# Designing a minibinder against ketohydroxyglutarate aldolase

This site on ketohydroxyglutarate aldolase, from the Terrabacteria group, poses a mixed chemical problem. Its strands expose backbone groups that need hydrogen-bond partners, and its hydrophobic side chains lie among charged and polar ones. A binder has to cover the greasy parts without leaving the polar ones buried and unpaired.

Every structure here is a model, and every binding outcome is predicted from it rather than measured.

The target, possibly one domain of the enzyme: MEDIGVIVTVDDAYLTRIAEVSAALRANGMHIDQALDDIGVITGSIAGTDSRSLANVEGVKAVEPERSFQLPPSDSPIQ

The starting 76-residue minibinder: SFERVVMKVLEKVMKKRNAETVTLFIAGPAADNLTEDELLEAIDAILEGRAEGGEYYLMKDGYPVVLRARKEPKNQ

Co-folded model of the target and the binder:
Amino acid sequence: MEDIGVIVTVDDAYLTRIAEVSAALRANGMHIDQALDDIGVITGSIAGTDSRSLANVEGVKAVEPERSFQLPPSDSPIQ
Amino acid sequence: SFERVVMKVLEKVMKKRNAETVTLFIAGPAADNLTEDELLEAIDAILEGRAEGGEYYLMKDGYPVVLRARKEPKNQ
């Protein structure tokens, strides 16, 4: 598994241009799932080695990796 | 730690929701500041279909946090 999920926070000044931010993120290797201009978030995935480059994109306020959590199997498999 | 808080929340959700396996996905710069109550509400909203597109969004410390939850499908 080389791709990781990421959330990109878009700077408020770029919310009306979120499509441009999205295009730049794609050029940096991000596969975009959703771009939500109401709250300034772009979600998607990227190869883990490339995730740091997203923070350099103009209009990006923050980049955070998506973290996954799940319970261990078989604690109570039937209920 | 935040991981332990999330695990506790997932245990409560699984017991409440008939023990189906759920994977929680969390992203955001301030996600570690989420409380147990915030996590429970988000997961409940996602699993009950109250979250648009299966993604729950909230603002914490001025940053968005995105949560997704997925039931583990078993070929059904």
């Amino acid at each position: 598994m080389e791709d990781i999920g990421v959330i990109v926070t878009v700077d408020d000044a770029y919310l009306t241009r979120i499509a441009e931010v999205s295009a730049a993120l794609r050029a940096n290797g991000m596969h975009i799932d959703q771009a939500l201009d109401d709250i300034g978030v772009i979600t998607g995935s990227i190869a883990g080695t490339d995730s740091r480059s997203l923070a350099n994109v103009e209009g990006v306020k923050a980049v955070e990796p998506e973290r996954s959590f799940q319970l261990p199997p078989s604690d109570s498999p039937i209920q | 730690s935040f991981e332990r808080v999330v695990m506790k929340v997932l245990e409560k959700v699984m017991k409440k929701r008939n023990a189906e396996t759920v994977t929680l996905f969390i992203a955001g710069p301030a996600a570690d500041n989420l409380t147990e109550d915030e996590l429970l509400e988000a997961i409940d909203a996602i699993l009950e279909g109250r979250a648009e597109g299966g993604e729950y969004y909230l603002m914490k410390d001025g940053y968005p946090v995105v949560l997704r939850a997925r039931k583990e499908p078993k070929n059904q």

In the starting model, binder strand 1 pairs with the target backbone at R67 and F69, while helix 1 covers target F69 and L71. Binder strands 2 and 3 lie across a sheet face that includes target I7, L36, I39 and V41. Each step is made from, and compared with, the current lead, which at first is this design.

## The polar rim and the paired strand

The first step is E55Q, in a binder loop where the glutamate only grazes target Q34 and T43. Assuming the binder acquires E55Q, the complex is predicted to be about as stable as before. The glutamine hydrogen-bonds to target T43, while binder Y63 and P64 lose contact with target K61 and T9, respectively. These changes may offset each other, and the edit is not kept.

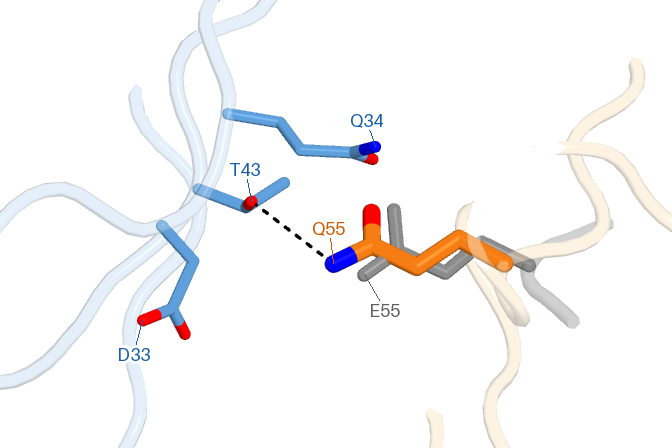
E55Q beside target D33, Q34 and T43, with the old side chain gray, the new one orange and target residues blue. These views use one predicted model apiece and draw its polar contacts as dashes; only those that persist from model to model count as bonds in the text.

Next comes M14R/P29K. Binder M14, in helix 1, rests against target L71, and the loop residue P29 against target E64. For M14R/P29K, predicted binding to the target is higher, so this becomes the current lead.

Both new residues keep those contacts, R14 adds a hydrogen bond to the backbone of target P72, and binder P64 picks up target I7. Arginine can lay its aliphatic stem on a leucine while its tip reaches a carbonyl, and lysine plausibly suits the acidic E64, though no salt bridge appears. Neither edit can be credited alone.

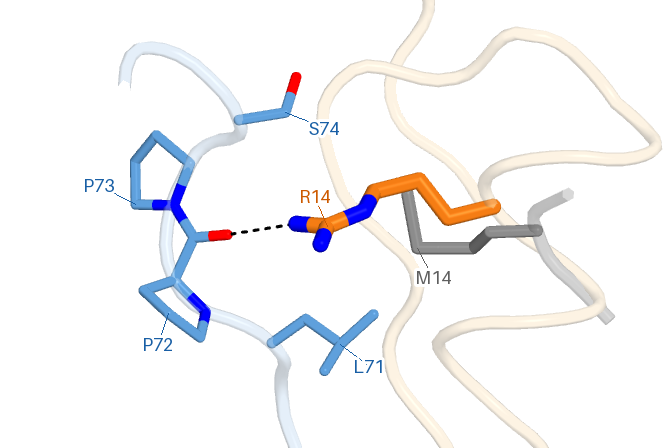
M14R with target L71, P72, P73 and S74.

I26E/A31V alters strand 1 and the loop after it. Binder I26 pairs with the backbone of target R67 and leans on target F69, while A31 just brushes R67. The I26E/A31V variant is predicted to bind the target worse and is dropped.

E26 keeps the old contacts and adds a salt bridge to target R67, V31 stays marginal, and binder P64 loses target I7. Stripping water from a carboxylate beside a phenyl ring may cost more than the salt bridge returns, although the valine could also contribute.

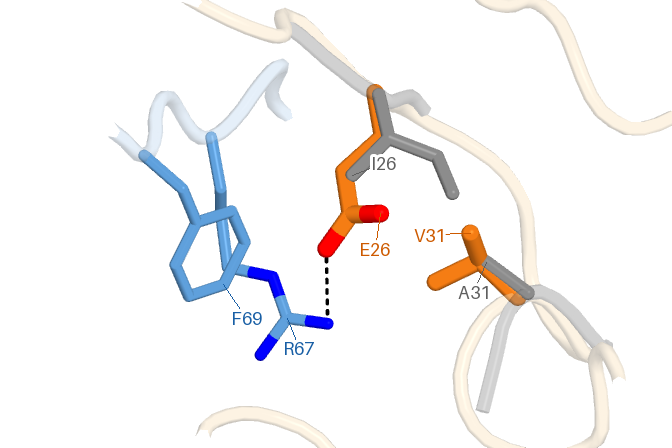
I26E and A31V with target R67 and F69.

E55Q is then tried in the current lead, where binder E55 sits near the like charge of target D33. It seems from the model that E55Q, placed here, is inconsequential for binding, and it is left out. The glutamine only skims target D33, Q34 and T43, so any repulsion it relieves is probably weak.

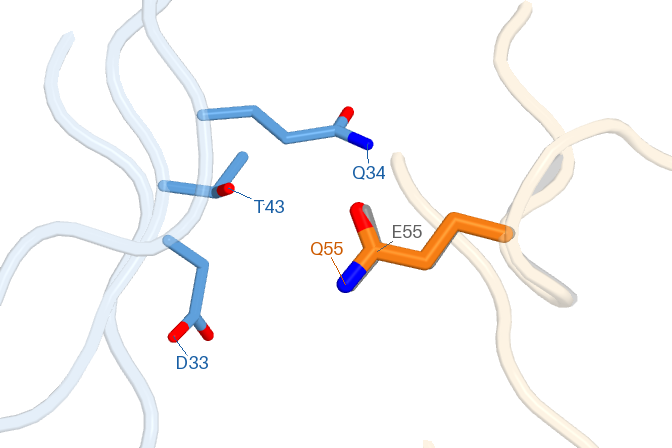
E55Q with target D33, Q34 and T43.

## Helix 1 over target F69 and L71

E3D/R14T shortens two helix side chains. Binder E3 lies against target F69, and R14 touches target L71 while bonding to the P72 backbone. With both edits, the complex is expected to be about as stable as before, so the current lead stands.

D3 hardly reaches the ring, and T14 keeps L71 but loses the hydrogen bond. Unless the edits compensate for each other, that bond is dispensable, which cautions against using it to explain the earlier gain.

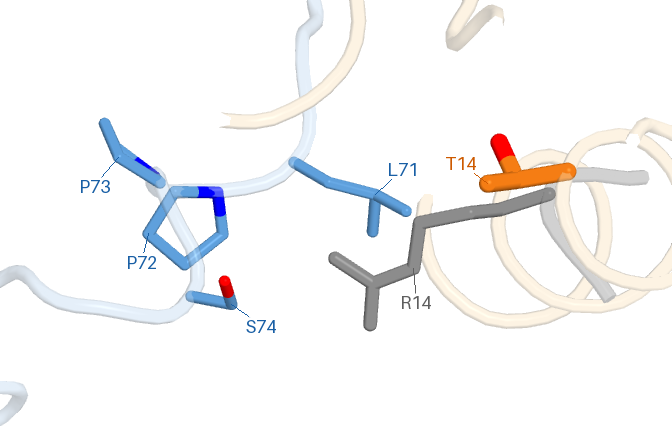
R14T with target L71, P72, P73 and S74.

E3K reverses the charge of the binder glutamate lying on target F69. For E3K, computed binding holds steady, and the edit is not adopted. Lysine touches the same ring, presumably through its methylene groups, as glutamate can.

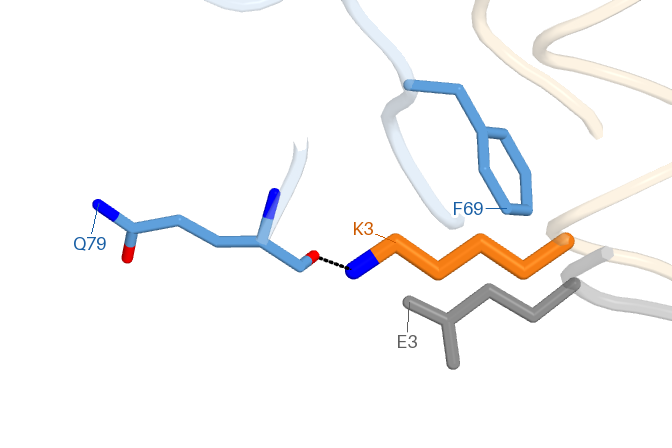
E3K with target F69 and Q79.

## The binder's sheet and its outskirts

Y63E replaces a strand 3 tyrosine that rests on target K61. The Y63E variant is predicted to bind about as well and is not kept. E63 finds no lasting partner, binder E55 gains a hydrogen bond to target T43, and binder P64 loses target I7. Placing an acid near a lysine does not guarantee a salt bridge, perhaps because water serves both well enough.

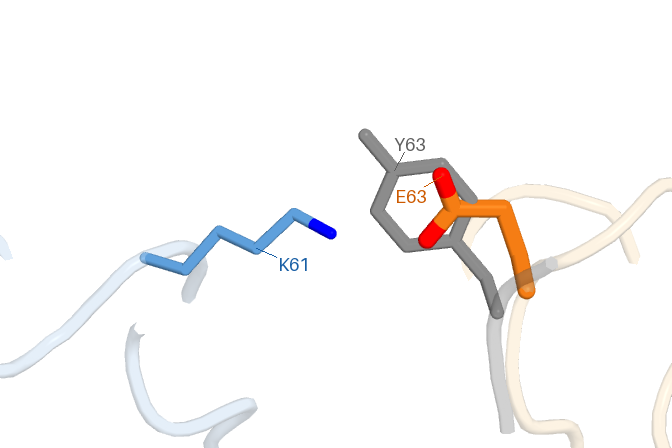
Y63E with target K61.

L24D/P64E puts acids on strands 1 and 3. Binder L24 pairs with the backbone of target F69, and P64 sits on target I7, T9 and V41. It seems that L24D/P64E, placed in the current lead, is strongly unfavorable to predicted binding, and it is discarded.

The variant cannot be placed reliably on the target, so there are no new contacts to interpret. Aspartate is a poor strand former and may disturb the pairing, while glutamate would bring charge onto a largely hydrophobic patch. Either or both could be responsible.

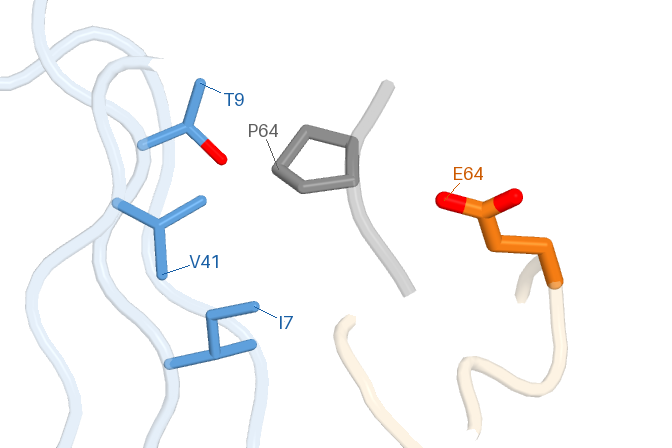
P64E with target I7, T9 and V41, the variant overlaid on the earlier design's pose.

R17Y/L39I changes binder helices 1 and 2, at positions with no persistent target contact. Assuming the binder acquires both, the modelled complex is about as stable as before, and neither is retained. The new residues also stay clear of the target, which probably explains the indifference.

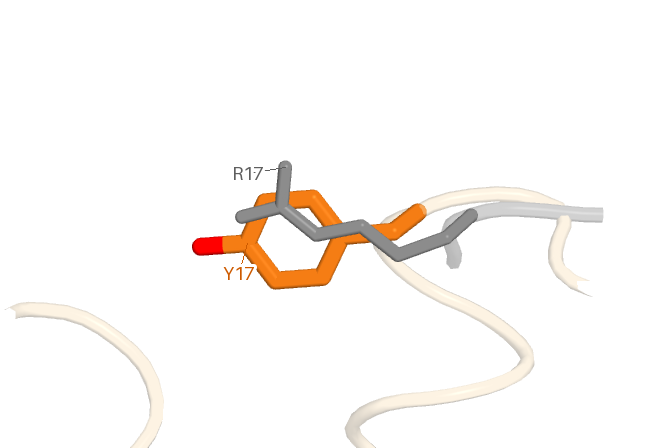
R17Y, with no target residue near enough to draw.

E20K changes a strand 1 residue that only grazes target S74. For E20K, predicted binding is steady, so the current lead stays. K20 touches target P73 and makes a backbone-to-backbone hydrogen bond with S74. The contacts do not explain why these additions bring no benefit.

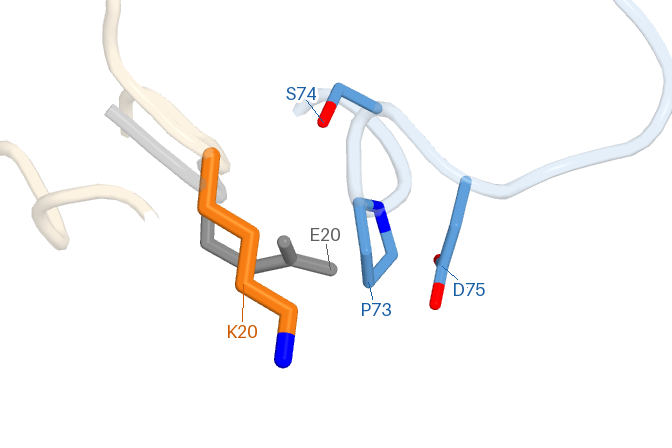
E20K with target P73, S74 and D75.

Y57L is on strand 2, where the binder tyrosine hydrogen-bonds to target Q34 and lies against target L36 and I39. The Y57L variant is expected to bind about as well and is not carried forward.

Leucine keeps only L36. Binder E55 gains a hydrogen bond to target T43, while binder Y63 and P64 lose target K61 and I7. The tyrosine's contacts may be worth little overall, or the rearrangement may make up for them.

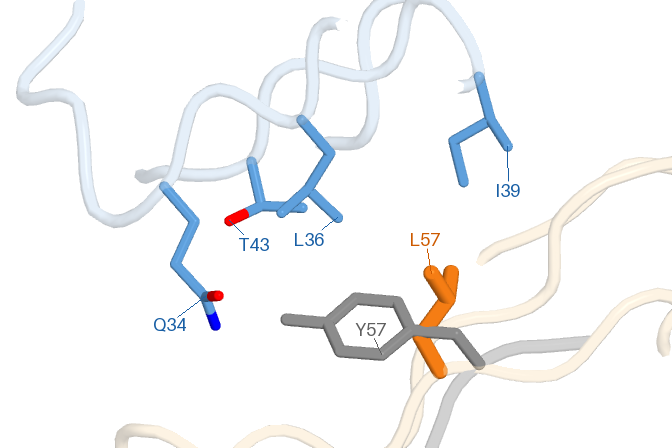
Y57L with target Q34, L36, I39 and T43.

## Around target F69

E3R again replaces the helix 1 glutamate that touches target F69. It seems that E3R, placed in the current lead, is inconsequential for predicted binding, and it is set aside. Arginine keeps the ring contact. With lysine also tolerated, the charged tip at this position probably stays in water.

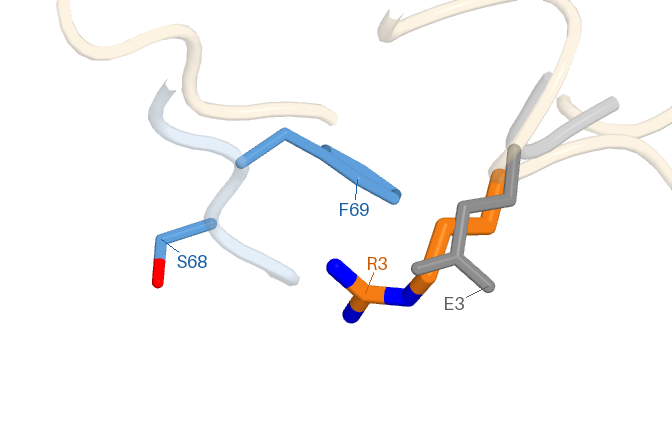
E3R with target S68 and F69.

L10F/L24F enlarges two binder leucines. L10, in helix 1, touches target F69 and L71, and L24 pairs with the F69 backbone. Assuming the binder acquires both rings, the complex is predicted to be less stable, so the leucines stay.

F10 spans target F69 through P72, and F24 keeps its backbone bond while touching F69 and L71. Binder V13, R14 and I26 gain contacts too, but binder E3 and M7 lose target F69, and E11 loses target L71. The added bulk may push helix 1 out of its seat, trading a good fit for a broader but poorer one.

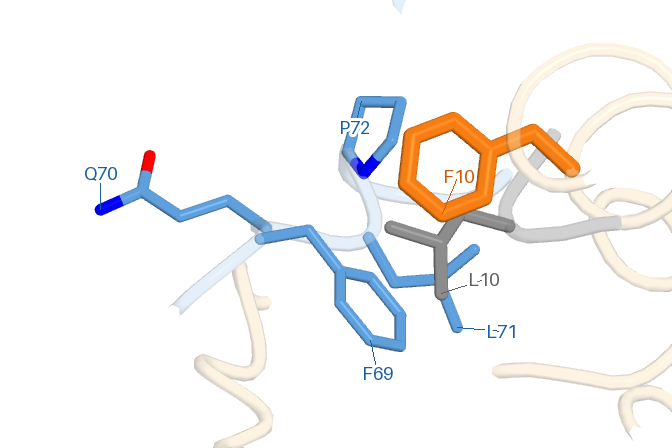
L10F with target F69, Q70, L71 and P72, the old binder overlaid on the new pose.

## Strands 1 and 2 against the target sheet

A27N/Y57I edits both strands. Binder A27 sits against target I7 and E66, while Y57 contacts target Q34, L36 and I39. For A27N/Y57I, computed binding is lower, and the pair is rejected.

N27 keeps its neighbors and bonds to the backbone of target E66, while I57 retains only L36. Binder K29, Y63 and P64 lose target E64, K61 and I7, respectively. Since leucine is tolerated at 57, suspicion falls on the larger, polar asparagine beside target I7, but branched isoleucine is not tested alone.

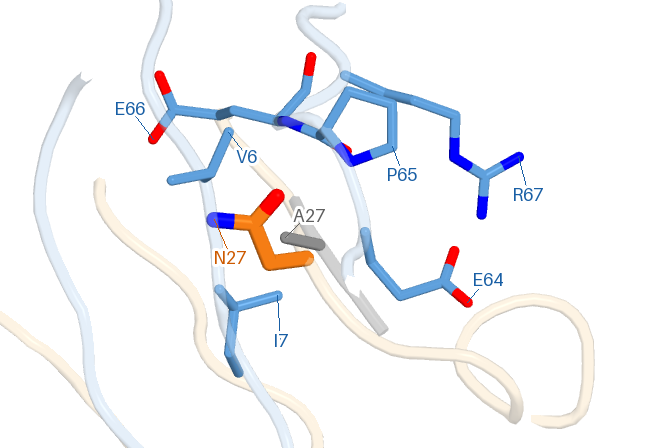
A27N with target V6, I7 and E64 through R67.

Y57A removes the binder ring that meets target L36 and I39, along with its hydrogen bond to target Q34. The Y57A variant is predicted to bind the target far better and becomes the current lead.

Alanine scarcely reaches L36 and I39, and binder Y63 and P64 again lose target K61 and I7. However, binder E52 gains a backbone hydrogen bond to target Q34, and binder E55 both bonds to and settles against target T43. A very small side chain may let this loop approach more closely than tyrosine, leucine or isoleucine allows. The E55 hydrogen bond alone is an unlikely cause, since it also appears with Y63E and Y57L.

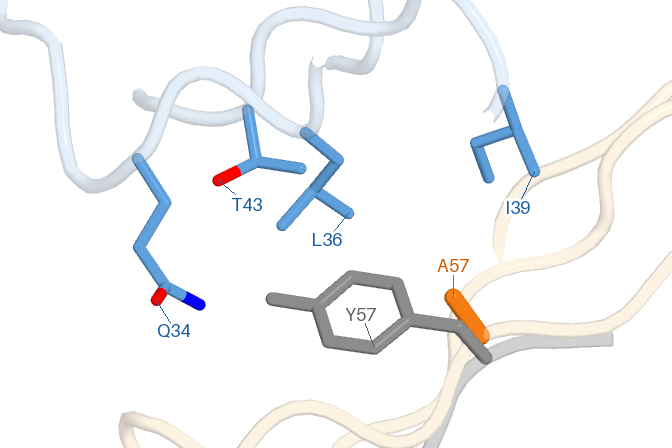
Y57A with target Q34, L36, I39 and T43.

F25E replaces a strand 1 ring that lies over target E66 and S68. It seems that F25E, placed in the current lead, is unfavorable to predicted binding, so phenylalanine stays. The glutamate touches the same residues but brings its charge close to target E66. Repulsion and the loss of the ring's broad surface are both plausible costs.

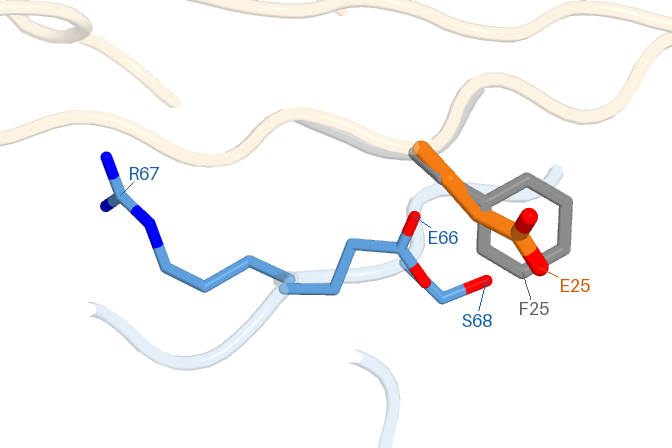
F25E with target E66, R67 and S68.

## The whole interface

The best design overall carries M14R/P29K/Y57A. It is predicted to bind far better than the start, and its interface is modelled with confidence.

Its sequence: SFERVVMKVLEKVRKKRNAETVTLFIAGKAADNLTEDELLEAIDAILEGRAEGGEYALMKDGYPVVLRARKEPKNQ

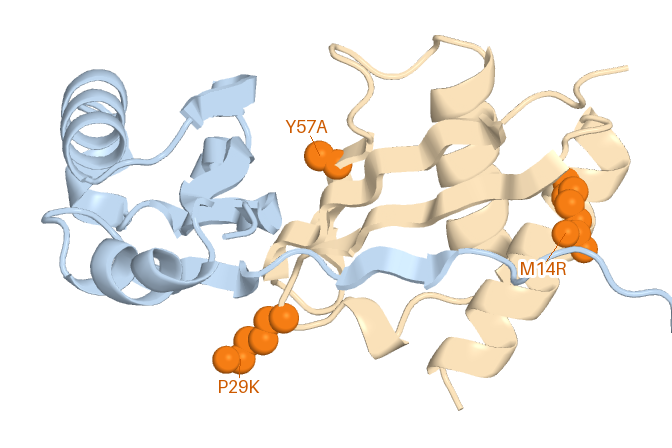
The final complex, with the target pale blue, the binder pale orange and side chains that differ from the start as orange spheres.

The predictions favor a binder that pairs with the target's strand and covers the hydrophobic residues beside it. Binder L24 and I26 supply the backbone pairing, A27 fits against target I7, and F25 lies over target E66 and S68. Helix 1, including M7 and L10, covers target F69 and L71. Salt bridges from binder D32 to target R67 and from binder R68 to target E66 flank this core, though no edit tests them.

The clearest predicted preference is for alanine at binder position 57, apparently leaving room for the nearby loop to meet target Q34 and T43. Binder R14 and K29 are favored as a pair, although neither the bond to target P72 nor the contact with target E64 persists in the final model. Binder positions 3, 17, 20, 39 and 63 tolerate the edits tried, as does 55 while tyrosine occupies 57.

The predictions argue against an acid at binder position 25. Less directly, because the edits come in pairs, they also disfavor acids at 24, 26 and 64, phenylalanines at 10 and 24 together, and asparagine at 27. They favor keeping this core nonpolar and closely fitted, even where a substitution offers an extra hydrogen bond or salt bridge.